# A two-helix minibinder against Hcp

The target was Hcp, the tube protein of the type VI secretion system, from Pseudomonadota: MAVDAYLQIEGIKGESQDSAHKDWIECLNVHFGIDQPRSPVTSTSGGHTSARADFDDVIVAKLADLSTPLLLQHCAMGKTIPKAKFEFFRADSNGERVRYFEMNLEHVLIGSIKPGLSATGGMQEHFQLKFARMTWKYSQQKISGGAGGSTAGGWDLSANKVVA

The starting design was a 69-residue minibinder: SDIQEEYRRFLRRMEREFERAKRRFRRRARRENGGGPSAEELRRFLQDFKEKYARDEAEWLRDWMRRNQ

Structure prediction before any mutation:
């Protein structure tokens, strides 16, 4: 199964065997307040509105794995985690897996964790990440080869303002 | 005892239980419907097992924490 999203939560190891993401959590789906499966990039232009301080939690679906008991324990204890990072991948024109989106969370809390189930996918779960600060970066890949441009943004919910 | 190692054993047990439950469910559907389950029957089966999984996992965690305090 190709992995399109990896998650690193400080202090909580998953089961990824990918050489660049050893022990990261492999994600089946990630939703973060905007339901755009084709483009998870969120606009930072809304940084002037105080109403945007109510960011939706990041929701992660994954297979149950070695991270599960630590996620359960952290959720039950209400334990704050300093940092979490997502990296998102897609195939380029040559079929190579390239990172096109990154999302960093700070002052993270496991807001909930609930079992999920699939007749074909087995034991799953989904959990919510609450956070005080989010930053993100989109990276373009050119068809002709070489790096394209990138754009970045961020928001600090505790300060209710844009983060560069 | 490491919480992750013990969880792996719990998870393997749950996986075996789910496979057995799926086999029983499919056999019942064939007997009663002459074919596969309806979408409604499948949703109910998955929901029922999900509720069992949730209860068993919560119990497992409480038991582990009690033994390791």
């Amino acid at each position: 199964m190709a992995v399109d999203a990896y998650l690193q939560i400080e202090g909580i190891k998953g089961e990824s065997q990918d050489s660049a993401h050893k022990d990261w959590i492999e994600c089946l789906n990630v939703h973060f307040g905007i339901d755009q499966p084709r483009s998870p990039v969120t606009s930072t232009s809304g940084g002037h509105t105080s109403a945007r301080a109510d960011f939706d939690d990041v929701i992660v679906a994954k297979l149950a794995d070695l991270s599960t008991p630590l996620l359960l324990q952290h959720c039950a204890m209400g334990k704050t985690i300093p940092k979490a990072k997502f990296e998102f991948f897609r195939a380029d024109s040559n079929g190579e897996r390239v990172r096109y989106f990154e999302m960093n969370l700070e002052h993270v809390l496991i807001g909930s964790i609930k079992p999920g189930l699939s007749a074909t996918g087995g034991m799953q779960e989904h959990f919510q990440l609450k956070f005080a600060r989010m930053t993100w970066k989109y990276s373009q890949q050119k068809i002709s080869g070489g790096a394209g441009g990138s754009t970045a943004g961020g928001w600090d919910l505790s300060a209710n303002k844009v983060v560069a | 005892s490491d919480i992750q190692e013990e969880y792996r054993r719990f998870l393997r047990r749950m996986e075996r239980e789910f496979e057995r439950a799926k086999r029983r469910f499919r056999r019942r559907a064939r007997r009663e419907n002459g074919g596969g389950p309806s979408a409604e029957e499948l949703r109910r089966f998955l929901q029922d097992f999900k509720e069992k999984y949730a209860r068993d996992e919560a119990e497992w965690l409480r038991d582990w924490m009690r033994r390791n305090q």

The site combined the target's Ala64–Leu66 loop, a helical stretch from Thr68 to Ala76, and the strands and turn from Pro115 to Gln124. All structures and outcomes here were computed, not measured in a laboratory. Each variant mutated the parent sequence, meaning the best binder up to that point.

## The helical stretch around Pro69 and Leu72

The first variant was p.Tyr7Trp, in helix 1, where tyrosine had packed against target Thr68 and Pro69. Predictions indicated that it probably bound better than the parent sequence, and it was carried forward. Tryptophan kept that packing and added a hydrogen bond to the target's Asp65 backbone. Its broader ring and NH donor plausibly suited this junction of loop and helix.

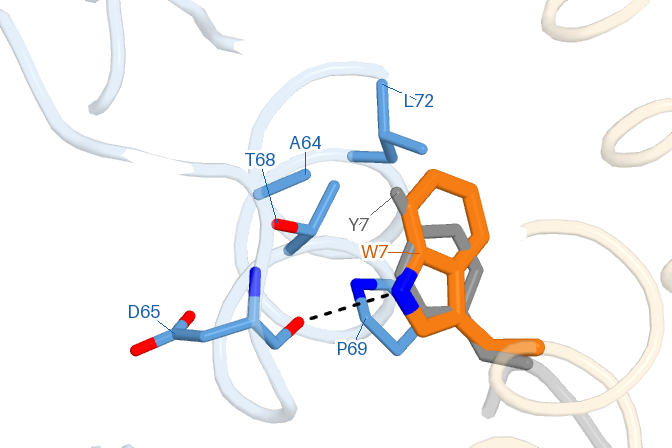
Close-up of p.Tyr7Trp by Asp65, Thr68 and Pro69, with the old side chain gray, the new one orange and target residues blue. The close-ups each come from a single predicted structure, whose polar contacts are dashed; the text follows the consensus of the predictions, so the two can differ.

Next came p.Ile3Met, p.Phe49Asn and p.Leu61Pro, replacing residues that touched target Pro69, Leu117 and Leu72, respectively. As modelled, this variant may well have bound far less tightly than its parent. No reliable placement emerged. Proline could have disrupted helix 2, and asparagine offered little to a hydrophobic partner.

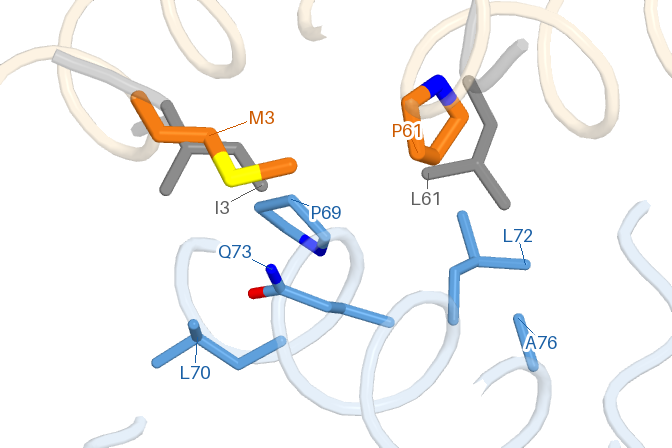
Mutations p.Ile3Met and p.Leu61Pro near target Pro69, Leu72 and Gln73.

The combination p.Arg8Thr, p.Lys22Arg and p.Glu57Asp altered packing on target Leu66, a hydrogen bond to the Ala119 backbone, and a Leu72 contact near the like-charged Glu125. In predicted binding, it was far inferior to the parent. The complex was too uncertain to interpret, although threonine and aspartate generally favor helices less than the residues they replaced.

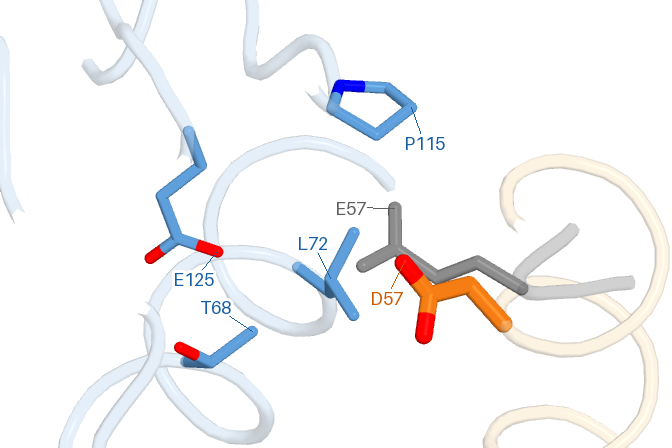
Mutation p.Glu57Asp with target Leu72, Pro115 and Glu125.

With p.Trp7Leu, p.Leu46Val and p.Glu57Trp, the contacts affected were those at target Asp65, Thr68 and Pro69, at Ala119, and at Leu72. The computed effect was to reduce binding sharply, leaving no dependable arrangement. Leucine could not supply tryptophan's side-chain hydrogen bond, though the other mutations may also have mattered.

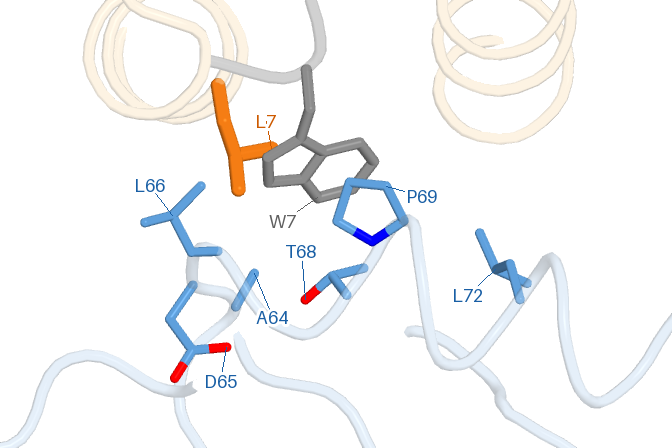
Mutation p.Trp7Leu beside target Asp65, Thr68 and Pro69.

## The strands and turn from Pro115 to Met123

Mutations p.Phe18Tyr, p.Lys22Gly and p.Leu46Gln were made together. Binder Phe18 had rested on target Leu117, Gly122 and Met123, and the other two on Ala119. Model output showed greatly impaired binding. The binder's position was unresolved; glycine may have loosened helix 1 while glutamine made a nonpolar contact polar.

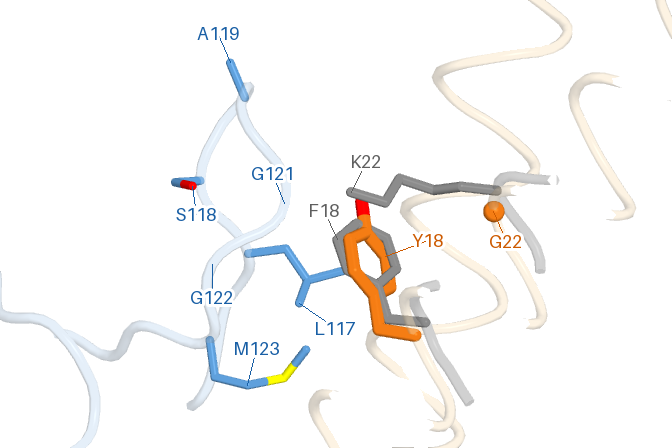
Mutations p.Phe18Tyr and p.Lys22Gly near target Leu117, Ala119 and Met123.

In helix 2, p.Leu42Trp changed a residue with no consistent target contact, and p.Lys50Ser one that lay across target Pro115, Gly116 and Leu117. The pair strengthened the predicted association and entered the parent sequence. Trp42 and Ser50 hydrogen-bonded to the target backbone at Ala119 and Leu117, respectively. Binder Met14 gained packing on target Met123, while binder Lys22 lost its hydrogen bond. A small serine may have let the helix approach the strand, but neither mutation was tested separately.

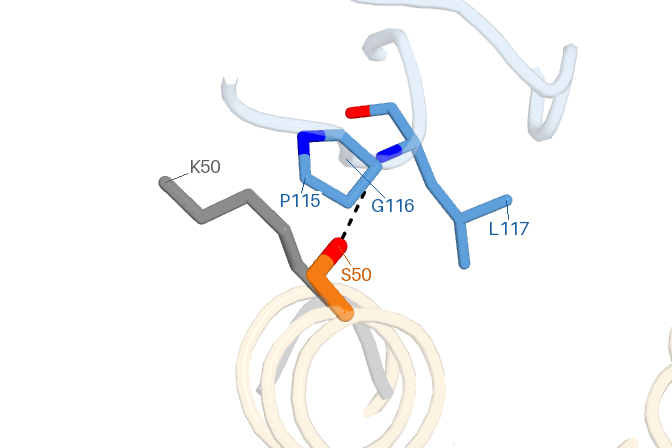
Mutation p.Lys50Ser against target Pro115, Gly116 and Leu117.

The variant p.Arg8Asp, p.Ser50Phe and p.Tyr53Met changed a marginal contact with target Leu66, the serine bonded to Leu117, and a ring covering Pro115, Gly116 and Met123. By prediction, it probably bound far worse than its parent. No credible complex formed. Phenylalanine may have crowded the strand, and methionine lacked tyrosine's flat face.

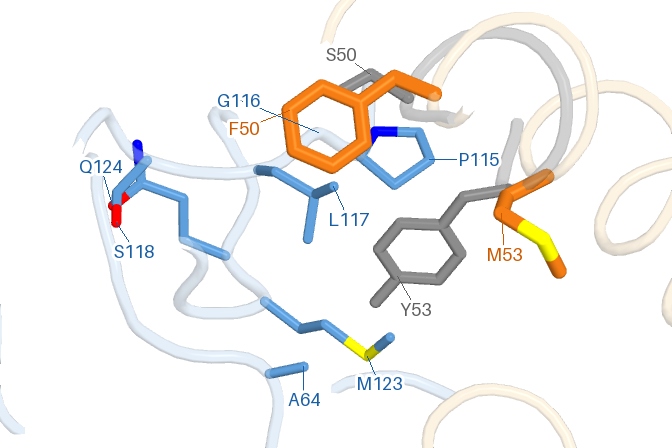
Mutations p.Tyr53Met and p.Ser50Phe, laid onto the earlier design's pose, by target Pro115, Gly116, Leu117 and Met123.

Both p.Met14Ile and p.Tyr53Ala replaced residues touching target Met123, the tyrosine also reaching Pro115 and Gly116. This variant was expected to bind much less tightly, and its placement was uncertain. Alanine would have left most of the ring's space empty, although branched isoleucine might also have fitted poorly.

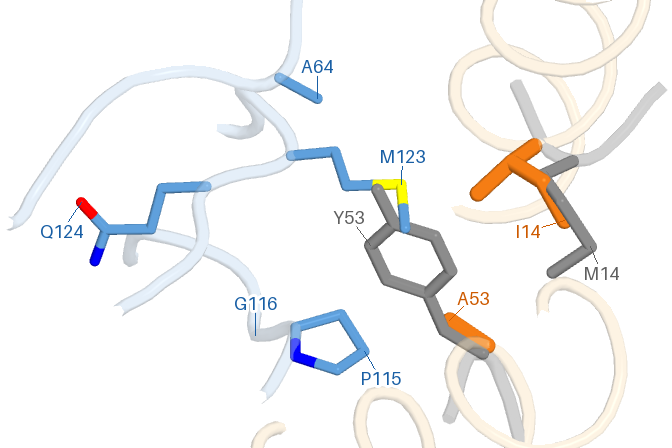
Mutations p.Tyr53Ala and p.Met14Ile around target Pro115, Gly116 and Met123.

Then p.Leu11Trp enlarged a residue packed on target Ala64 and Met123, and p.Ser50Lys restored lysine opposite Gly116 and Leu117. Together they made the binder far inferior in modelled binding, with no trustworthy pose. Earlier designs had accommodated Lys50, so crowding by Trp11 was a plausible contributor.

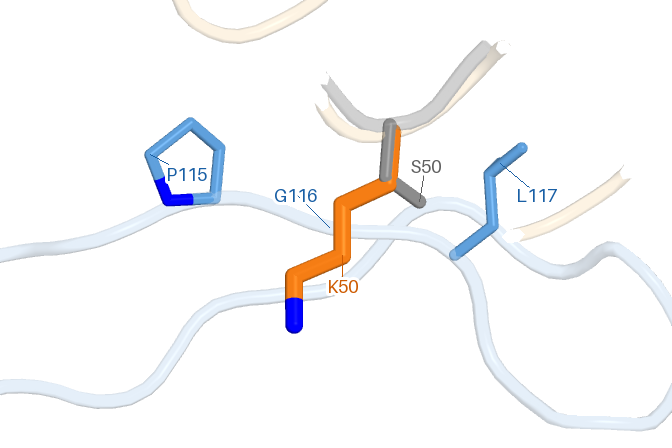
Mutation p.Ser50Lys, laid onto the earlier design's pose, facing target Pro115, Gly116 and Leu117.

The set p.Glu15Phe, p.Leu46Gln and p.Tyr53Thr altered contacts with target Met123, with Leu117 and Ala119, and with Pro115, Gly116 and Met123, respectively. Its predicted effect was a steep reduction in binding, without a settled binding mode. Losing nonpolar surface at positions 46 and 53 could have been responsible.

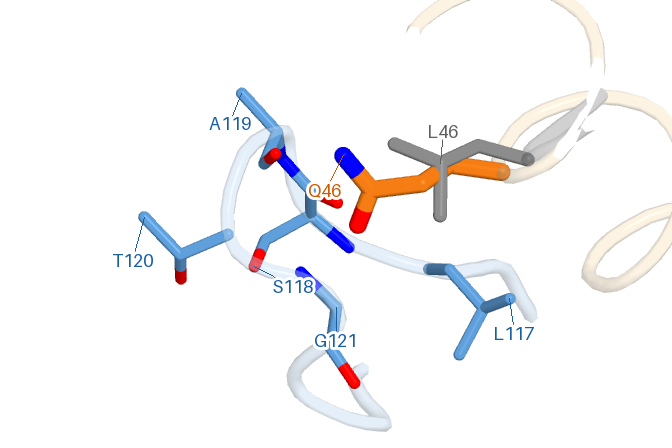
Mutation p.Leu46Gln, laid onto the earlier design's pose, near target Leu117 and Ala119.

Mutation p.Phe18Tyr, at a contact with target Leu117 and Gly121, was paired with p.Ala54Glu, over Pro115. Model output indicated impaired binding. Tyr18 hydrogen-bonded to the target's Ser118 backbone and Glu54 formed a salt bridge with target Lys114, but binder Trp42 and Ser50 lost their hydrogen bonds. The new polar contacts apparently did not repay that rearrangement.

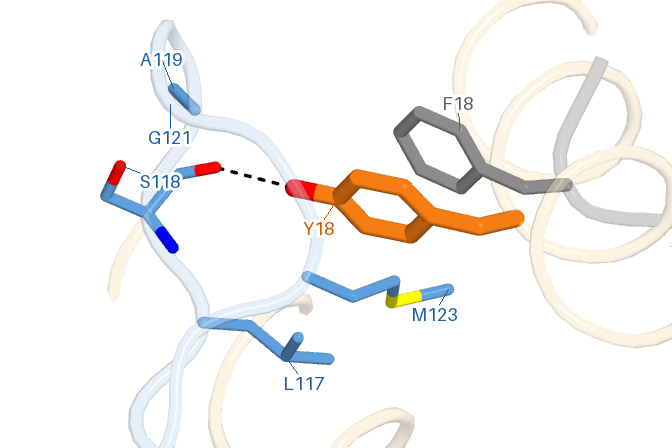
Mutation p.Phe18Tyr among target Leu117, Ser118 and Met123.

## Leu72, Ala76 and the neighboring strands

Mutation p.Glu57Leu replaced the acid lying on target Leu72 and Pro115 near Glu125, while p.Met65Arg replaced a contact with Ala76. The pair greatly weakened the computed association. Leu57 kept the packing, but Arg65 only grazed target Gln73 and Ala76, and binder Trp42 lost its hydrogen bond. Any relief of charge repulsion was evidently insufficient.

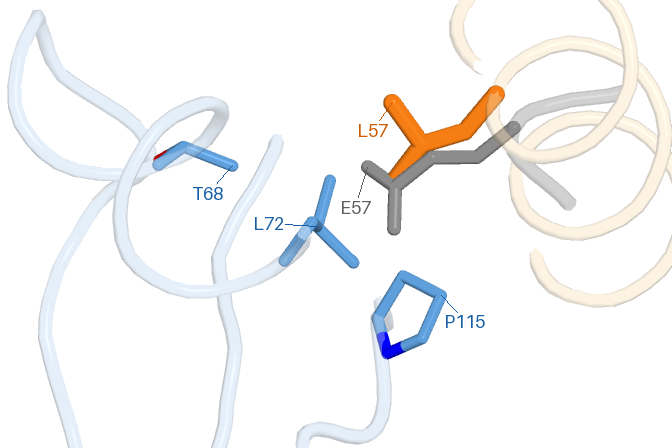
Mutation p.Glu57Leu between target Thr68, Leu72 and Pro115.

The next variant combined p.Ser50Asp, at the hydrogen bond to target Leu117, with p.Glu57Gln, at Leu72 and Pro115. Predictions suggested that it probably bound far worse. Both new residues kept those contacts, but binder Ile3, Leu46 and Tyr53 lost some packing. Holding a charged aspartate against the strand may have been costly.

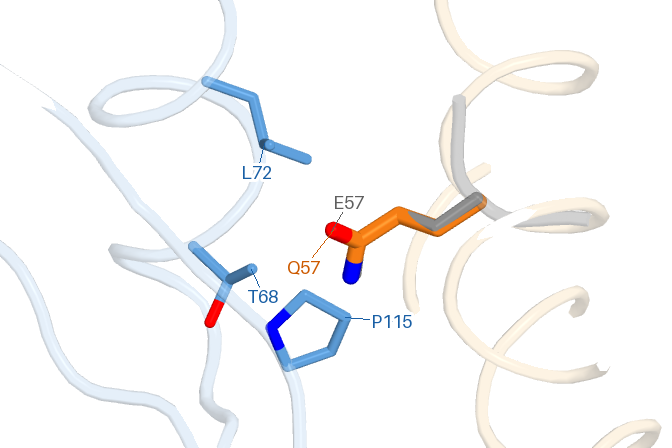
Mutation p.Glu57Gln near target Thr68, Leu72 and Pro115.

Mutation p.Phe18Ser removed the ring resting on target Leu117 and Gly121. Taken alone, it may well have left modelled binding about as tight as before, and the parent was retained. Serine only brushed target Leu117 and Met123. Binder Lys22 gained a hydrogen bond to target Gly121, while binder Trp7 traded its own for more packing. The ring at position 18 therefore seemed dispensable.

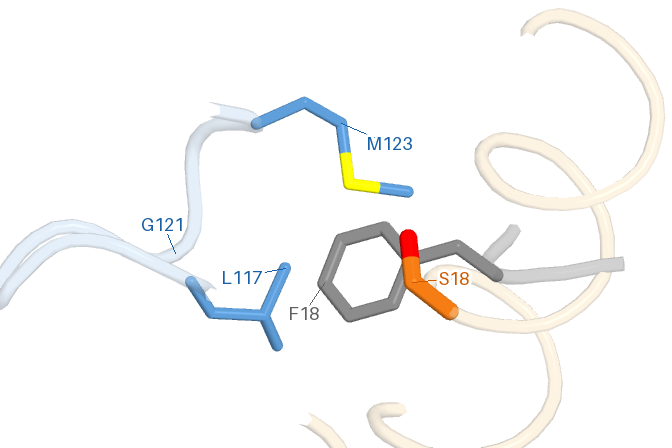
Mutation p.Phe18Ser with target Leu117, Gly121 and Met123.

By itself, p.Glu57Gln neutralized the residue touching target Leu72 and Pro115. It left predicted binding on par with the parent, which stayed unchanged. Glutamine preserved the packing, so repulsion from target Glu125 seemed to matter little. This also implicated Asp50 in the earlier pair's decline.

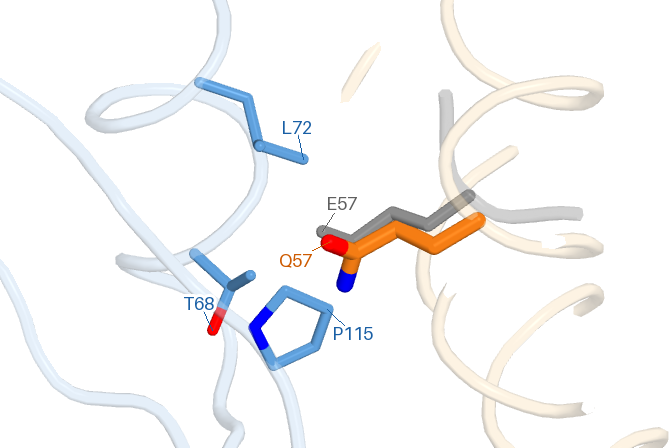
The single mutation p.Glu57Gln beside target Thr68, Leu72 and Pro115.

Mutation p.Met65Arg was likewise made singly, at the contact with target Ala76. Its computed effect was to reduce binding. Arginine still packed there, so the contacts did not explain the loss, though a charge may have suited this nonpolar spot poorly. The larger drop in the earlier pair suggested an added cost from Leu57.

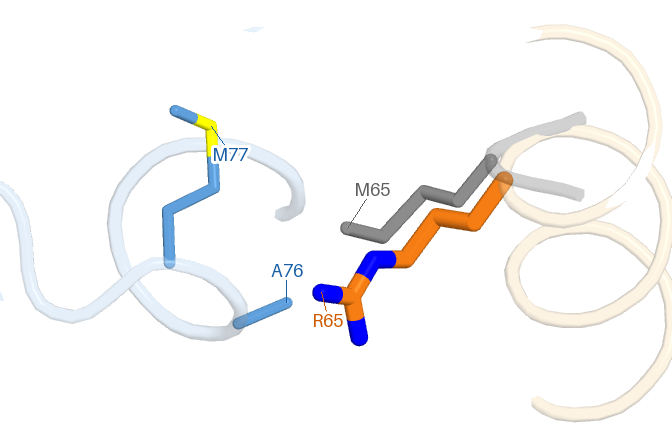
Mutation p.Met65Arg next to target Ala76 and Met77.

Mutations p.Glu19Lys, p.Glu57Gln and p.Leu61Phe were combined. Binder Glu19 had no persistent target contact, Glu57 touched target Leu72 and Pro115, and Leu61 touched Leu72. Model output showed improved binding, and all three were kept. Phe61 spread across target Leu72, Gln73 and Ala76, while binder Met65 lost its Ala76 contact. Since Lys19 stayed off the interface and Gln57 alone had been neutral, the broader ring was the likeliest cause, though it was never isolated.

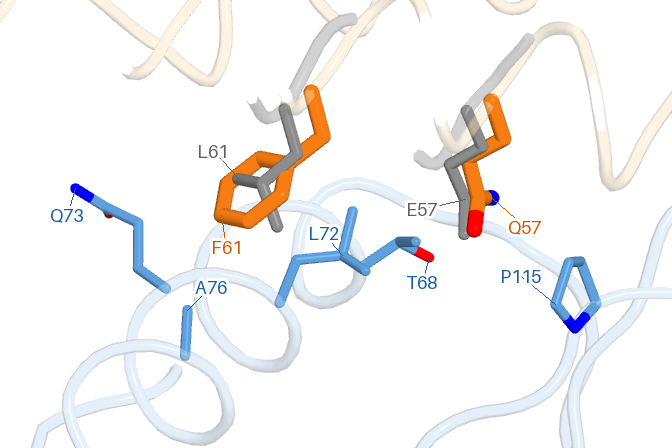
Mutations p.Glu57Gln and p.Leu61Phe against target Leu72, Gln73, Ala76 and Pro115.

## The whole interface

The best design carried p.Tyr7Trp, p.Glu19Lys, p.Leu42Trp, p.Lys50Ser, p.Glu57Gln and p.Leu61Phe. It had a confidently modelled interface and was predicted to bind far better than the starting design.

Its sequence was: SDIQEEWRRFLRRMEREFKRAKRRFRRRARRENGGGPSAEEWRRFLQDFSEKYARDQAEWFRDWMRRNQ

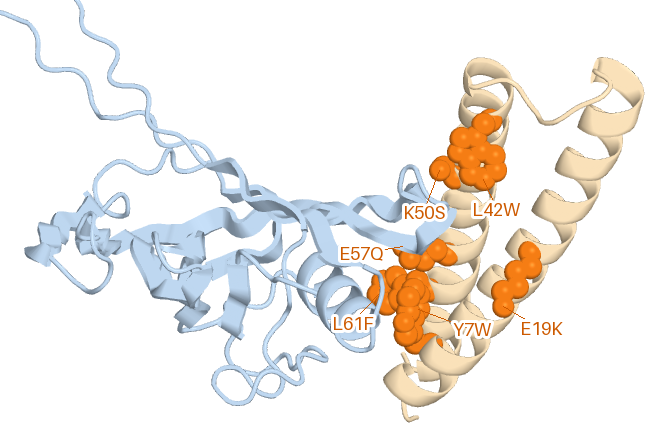
The final complex, with the target pale blue, the binder pale orange and side chains differing from the start as orange spheres.

The predictions favored broad aromatic side chains along the target's helical stretch: tryptophan at binder position 7, over Thr68 and Pro69, and probably phenylalanine at 61, over Leu72 to Ala76. Along the strands, they favored Trp42 with a small, neutral Ser50, both hydrogen-bonding to the target backbone. Binder Leu11, Met14, Leu46, Phe49 and Tyr53 supplied packing around target Pro115, Leu117, Ala119 and Met123. Position 57 accepted glutamate or glutamine, and position 18 tolerated serine.

The predictions disfavored arginine at 65 and, by inference, aspartate at 50. On weaker evidence from combined mutations, they also argued against removing the ring at 53, adding bulk at 11 or 50, making 46 or 49 polar, and placing proline or glycine within the helices.